# Fitting a minibinder to tubulin-specific chaperone A

The starting design is a 72-residue minibinder that lays its first helix along a helical face of tubulin-specific chaperone A from Fungi incertae sedis. Structures and binding changes here are computed by a prediction model, not measured.

Target: MSTIQRHLEIKTGVVKRIYKEGLYYIKEKDQQQAKIDKMVENGEDEYDIKKQREVLDETLRMIPDGKKRLAAAYQELQTLVLQNAEEPSVNATKEFKNASELLKEIEL

Starting binder: DKKAIEARIRDALWEKADLILFASSSPDPKIRKYTAEAFLKVLDVFKFYAKEFPGLLDDYEEIKKIYDKYFQ

The predicted pose of the binder on its target:
């Protein structure tokens, strides 16, 4: 495996993990909001509701930072793909194809 | 808060793993041997933290697969 193939593999992994993490926090946010809404509807203890809103706030803070990190990692991978798009020793590799496919699937 | 602590641990350990994995592409066999040993230490640290932060178990399993692919 060439150094460029290793870079493609690592940077693809970085983008995948940041993207997956972002999706997880969005899902958790929606679930936590629904939980809080139900607690309010049921007249549950205000202290317990306040604690759950604090958990939601923690999740909410993770989302904007994750979007910034995703954009930066995406750009780095995209640059590496474009730099090697006309190099046959790289553009025929699985690592190049996987990186290219990931960039097409993610919308910033 | 525990969620932020888990995220910081995940990020730090993956950063170390990625740097080690990149260094393992060195043509120097001595460096490759040292990176294999360093990567195993990262695996052990992930396993240790997964006891308190079970969300790190998926990361540990992923790192283990990477070790098997590149170092065995």
């Amino acid at each position: 495996m060439s150094t460029i193939q290793r870079h493609l593999e690592i940077k693809t992994g970085v983008v995948k993990r940041i993207y997956k993490e972002g999706l997880y926090y969005i899902k958790e946010k929606d679930q936590q909001q629904a939980k809080i809404d139900k607690m309010v509807e049921n007249g549950e203890d205000e202290y317990d509701i306040k604690k759950q809103r604090e958990v939601l706030d923690e999740t909410l803070r993770m989302i904007p930072d994750g979007k910034k990190r995703l954009a930066a990692a995406y750009q780095e991978l995209q640059t590496l793909v474009l730099q090697n798009a006309e190099e046959p020793s790289v553009n025929a590799t699985k690592e190049f194809k996987n990186a290219s496919e990931l960039l097409k699937e993610i919308e910033l | 808060d525990k969620k932020a602590i888990e995220a910081r641990i995940r990020d730090a350990l993956w950063e170390k793993a990625d740097l080690i994995l990149f260094a393992s592409s060195s043509p120097d066999p001595k460096i490759r041997k040292y990176t294999a040993e360093a990567f195993l230490k990262v695996l052990d640290v992930f396993k240790f933290y997964a006891k308190e932060f079970p969300g790190l178990l998926d990361d540990y399993e992923e790192i283990k697969k990477i070790y098997d692919k590149y170092f065995q």

The binder's D1 and K3 sit near the target's E58 and E28. Further along, its D11 pairs with the target's R69, its W14 and D18 meet R17, and its L21 rests on I10. From helix 3, binder K69 and Y70 reach the target's E9. Each round mutates the running best, initially this design.

## The ends of helix 1 and the tip of helix 3

Round 1 changes W to K at position 14 and S to F at position 25, and the variant shows sharply reduced predicted binding. The model cannot place it reliably. W14 had leaned on the target's R17, where lysine could be repelled, and S25 on the target's R6, but either mutation could be responsible.

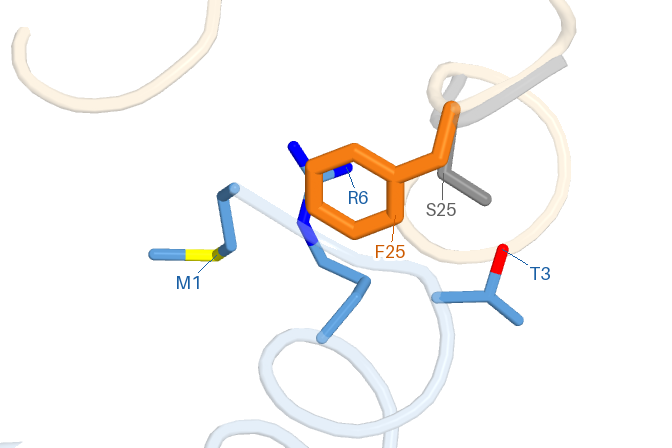
S to F at position 25, overlaid on the earlier pose near target M1, T3 and R6, with the old side chain gray, the new one orange and target residues blue. Each close-up shows one of several predicted models, with close polar atoms joined by dashes; the text counts only contacts that most of the models share.

For round 2, S to W at position 24 and Y to E at position 70, the predicted binding call is essentially no change. W24 gives up serine's hydrogen bond to the target's R6. E70 forms a salt bridge with that arginine but faces like charge at the target's E9, so gains and losses may cancel.

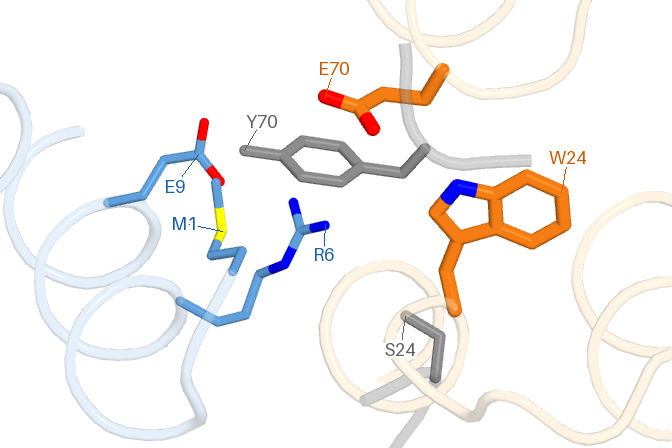
Y to E at position 70 and S to W at position 24, near target M1, R6 and E9.

With D to E at position 1 and R to Y at position 10 in round 3, the complex is predicted to be less stable. Binder Y10 settles against the target's E21, which arginine only grazed. However, binder E1 drifts off the target's E58, and binder K3 and L21 lose contact with target Y25 and R6, respectively.

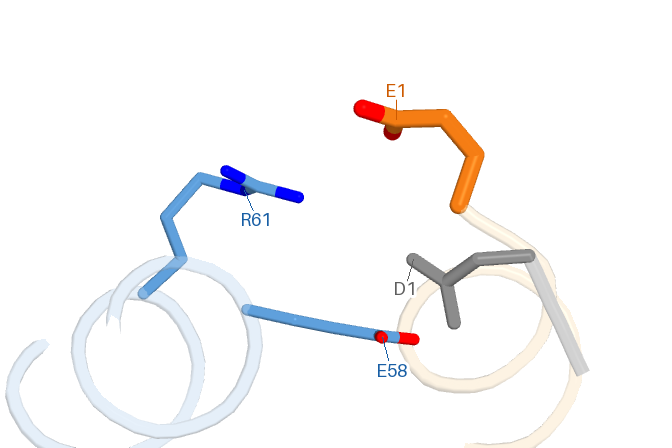
D to E at position 1, near target E58 and R61.

Round 4's variant, K to Y at position 3 and Y to E at position 70, shows roughly unchanged predicted binding. Y3 trades a salt bridge with the target's E28 for contact with its Y24, Y25, T59 and M62. E70 again pairs with the target's R6, while binder S24 loses its bond there. The starting design remains the running best.

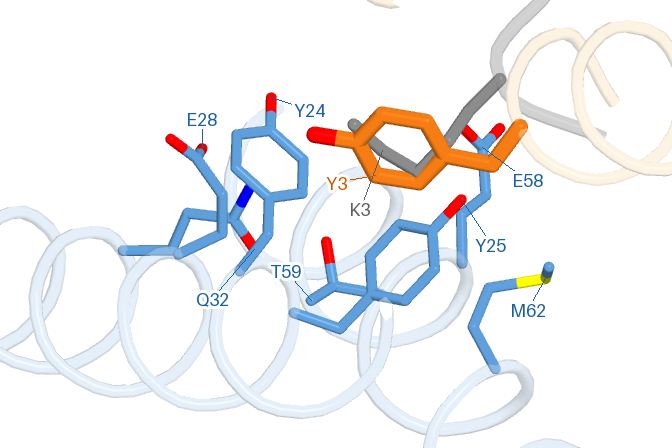
K to Y at position 3, near target Y24, Y25, E28, T59 and M62.

## The middle of helix 1

Round 5 combines A to G at position 7, D to E at 11, D to N at 18 and L to Y at 21, and the predicted call is a large loss. No dependable binding arrangement emerges. N18 lacks the charge that paired with the target's R17, and glycine tends to loosen helices, though the causes cannot be separated.

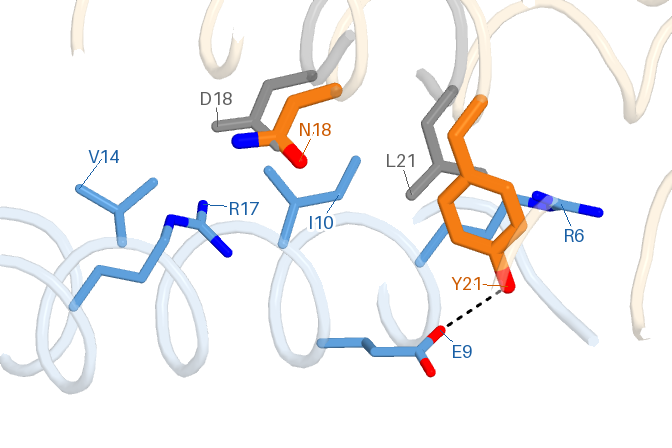
L to Y at position 21 and D to N at position 18, near target R6, I10, V14 and R17.

If the binder acquires W to N at position 14 and D to L at position 18, as in round 6, the modelled complex is far less stable. Its placement is again uncertain. Both residues met the target's R17, so removing the ring and the negative charge together plausibly leaves that arginine unsupported.

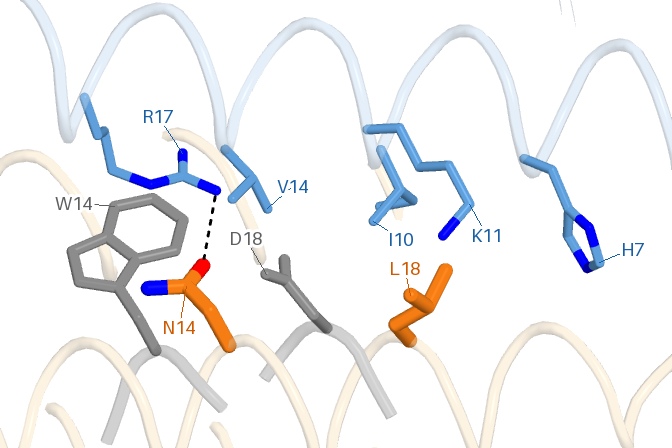
D to L at position 18 and W to N at position 14, near target I10, V14 and R17.

In round 7, the variant with D to S at position 1 and D to H at position 11 shows improved predicted binding. Each aspartate sat near a target glutamate. Now S1 hydrogen-bonds to the target's E58, and H11 to its E21 and R69. Relieving repulsion may outweigh the lost salt bridge to R69. Both mutations join the running best.

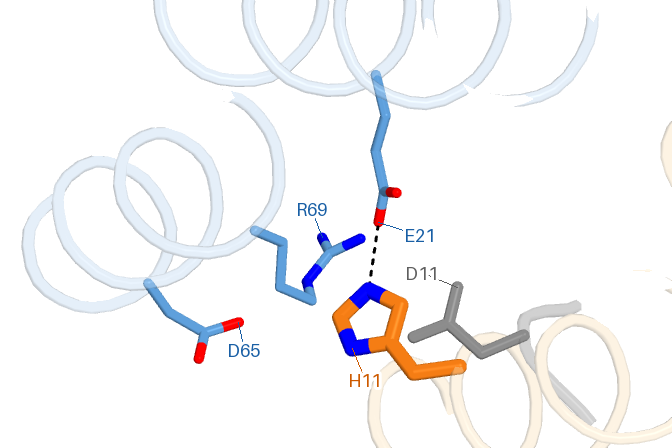
D to H at position 11, near target E21, D65 and R69.

## Around the target's H7, E9 and I10

The predicted call for round 8, F to M at position 22 and S to T at position 26, is a gain. Flexible M22 keeps phenylalanine's contacts with the target's H7 and K11 and also reaches I10, perhaps fitting the patch more closely. Position 26 makes no lasting target contact in either form. Both mutations carry forward.

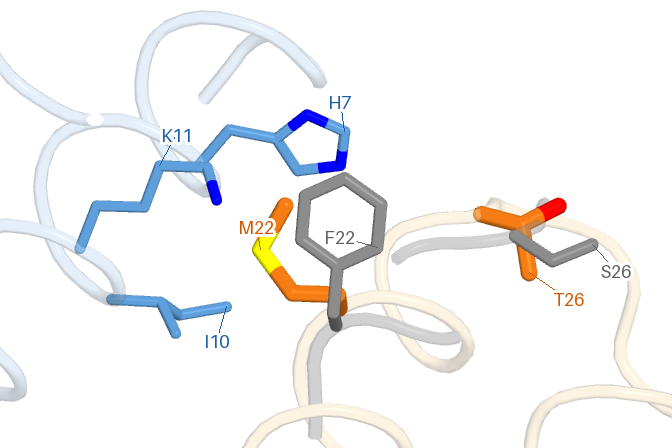
F to M at position 22 and S to T at position 26, near target H7, I10 and K11.

Given W to Q at position 14 and M to N at position 22 in round 9, the complex is expected to be much less stable. Q14 still lies against the target's R17 and adds a hydrogen bond, but short, polar N22 only brushes the patch methionine covered. Lost nonpolar surface at either position could explain this.

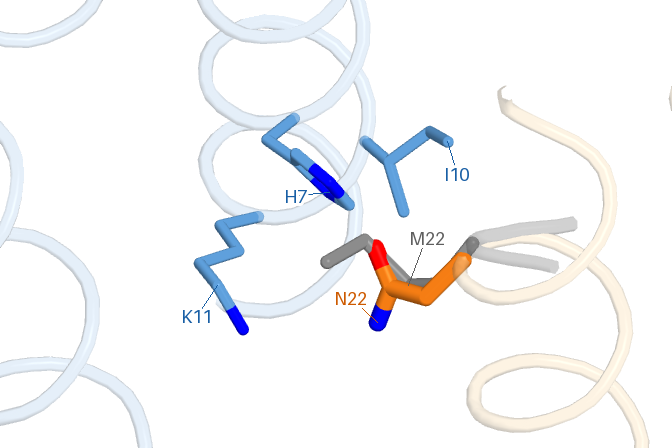
M to N at position 22, near target H7, I10 and K11.

Round 10's variant, S to T at position 1 and Y to G at position 70, shows reduced predicted binding. T1 hydrogen-bonds to the target's E58, which serine only skims in the running best. Glycine, however, gives up tyrosine's contacts with the target's R6, E9 and I10, making it the likelier cause.

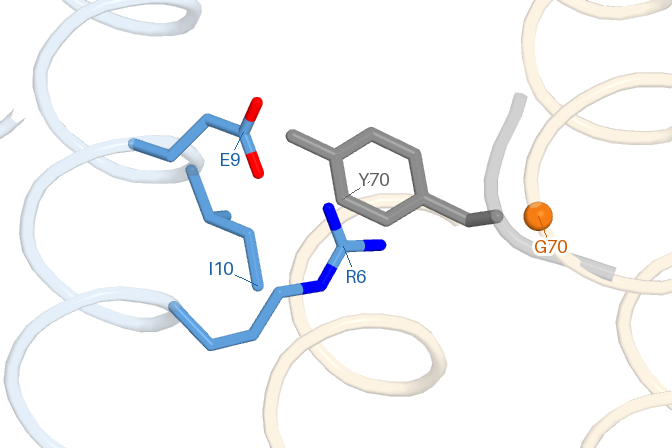
Y to G at position 70, near target R6, E9 and I10.

For H to N at position 11 and K to H at position 69 in round 11, the predicted call is about even. N11 stays against the target's R69 but loses the hydrogen bonds to it and to E21. Binder H69 replaces a salt bridge to the target's E9 with a hydrogen bond and close contact. Neither mutation is kept from this round.

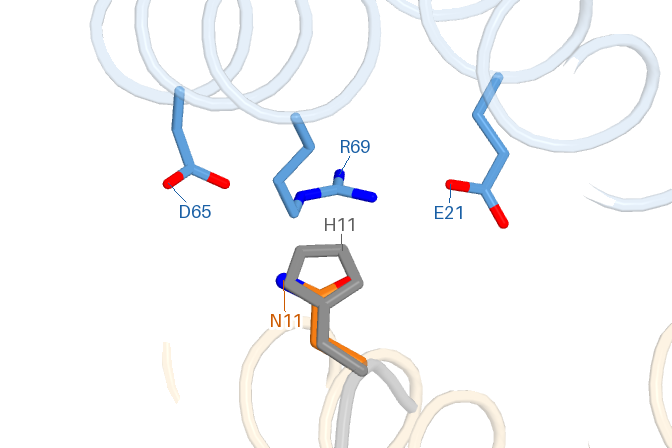
H to N at position 11, near target E21, D65 and R69.

Round 12 brings H to L at position 11, D to E at 18, L to I at 21 and Y to M at 70, and the complex is predicted to be far less stable. The model finds no convincing fit. L11 and M70 cannot reproduce the old side-chain hydrogen bonds, while E18 and I21 alter the shapes facing the target's R17 and I10.

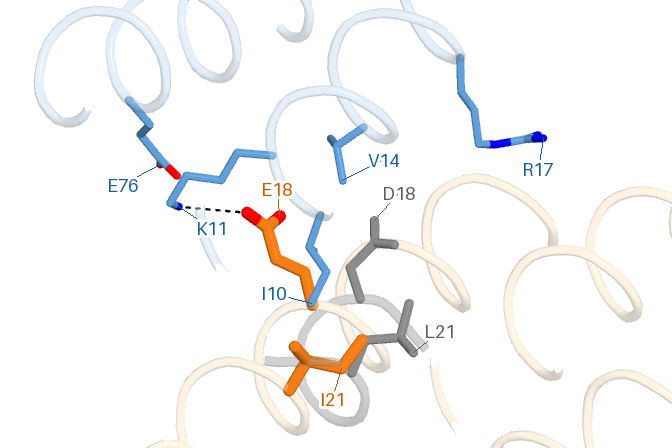
D to E at position 18 and L to I at position 21, near target I10, V14 and R17.

The round 13 variant, with E to D at position 15, I to L at 66, D to K at 68 and K to H at 69, shows improved predicted binding. Only H69 holds contact with the target, again bonding and nestling against its E9. Since H69 brought no net gain alongside N11, the other mutations may matter indirectly. All four enter the running best.

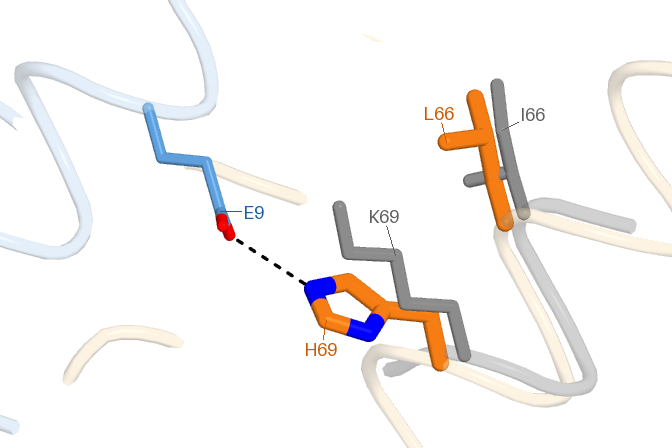
K to H at position 69 and I to L at position 66, with target E9.

## From the target's R6 to its R17

For round 14, L to F at position 21 and S to T at position 24, the predicted call is a large loss. F21 still touches the target's I10, and T24 still bonds to its R6. Binder D18 shifts from the target's V14 to I10, and binder S25 loses its bond to R6, but these changes hardly explain so steep a drop.

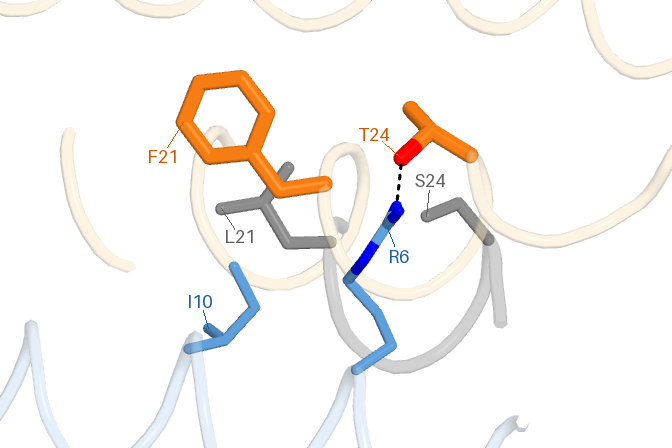
L to F at position 21 and S to T at position 24, near target R6 and I10.

With A to I at position 4, R to Y at 10, D to Q at 18 and L to I at 21, round 15's modelled complex is much less stable. Binder I4 gains contact with the target's E58, and Y10 with its R17 and E21, while I21 stays on I10. Neutral Q18 forfeits the salt bridge to R17, a plausible contributor.

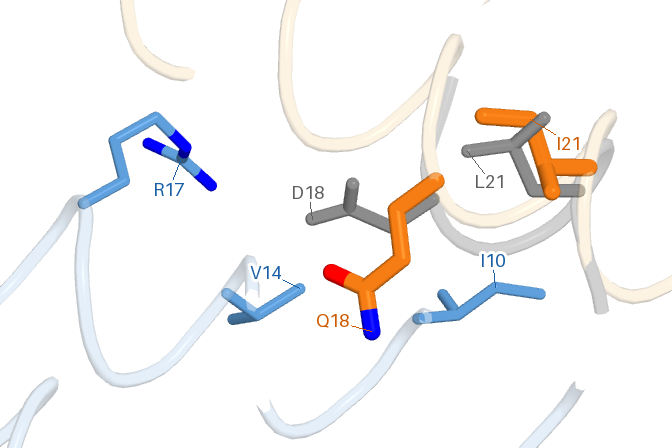
D to Q at position 18 and L to I at position 21, near target I10, V14 and R17.

Round 16's variant, H to R at position 11, W to R at 14, L to I at 21 and E to Q at 62, shows greatly reduced predicted binding. The new arginines sit against the target's R69 and R17, suggesting repulsion, and the hydrogen bond to its E21 disappears. Binder I21 and Q62 make much the same contacts as their predecessors.

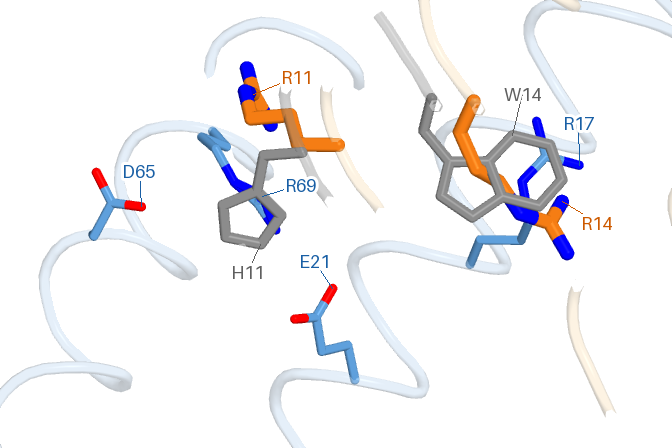
H to R at position 11 and W to R at position 14, near target R17, E21, D65 and R69.

The predicted call for round 17, M to L at position 22 and E to M at position 62, is little change. L22 keeps contact with the target's H7 and I10 but not K11. The binder's new M62 leans on the target's R17, perhaps compensating. The running best stays as it is.

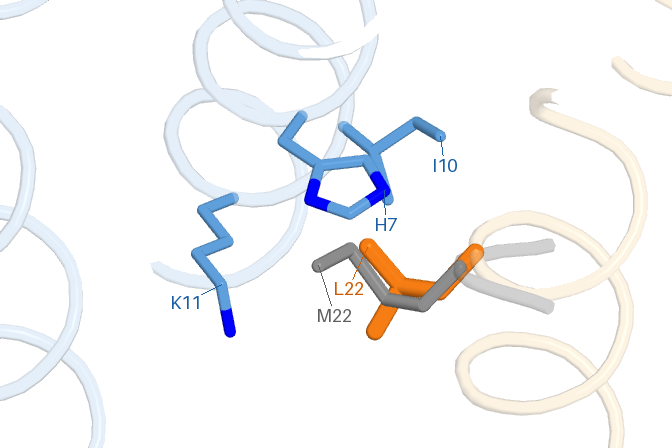
M to L at position 22, near target H7, I10 and K11.

## The whole interface

The best design is round 13's, carrying the mutations from rounds 7, 8 and 13. Its predicted binding is far better than the starting design's, with a confidently modelled interface.

Final binder: SKKAIEARIRHALWDKADLILMASSTPDPKIRKYTAEAFLKVLDVFKFYAKEFPGLLDDYEEIKKLYKHYFQ

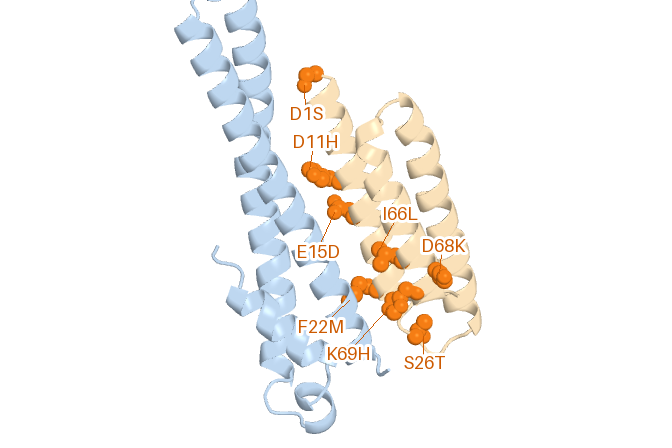
The final complex, with the target pale blue, the binder pale orange and side chains that differ from the start as orange spheres.

The predictions favor keeping the binder's W14 and D18, a broad ring and a short acid, against the target's R17, and its L21 on the target's I10. Every variant altering these fares far worse, even with a similar side chain, though each also carries other mutations.

Around that center, they favor a nonpolar methionine or leucine at binder position 22, histidine at 11 between the target's E21 and R69, and a small, neutral hydrogen-bonding residue at 1. Binder S24, S25 and Y70 hold the target's R6, while H69 and Y70 engage its E9. Position 70 seems to need a side chain that reaches R6, with glutamate tolerated in the earlier designs.

The predictions argue against positive charge facing the target's R17 or R69, short acids facing its E21 or E58, and short polar residues over its H7, I10 and K11.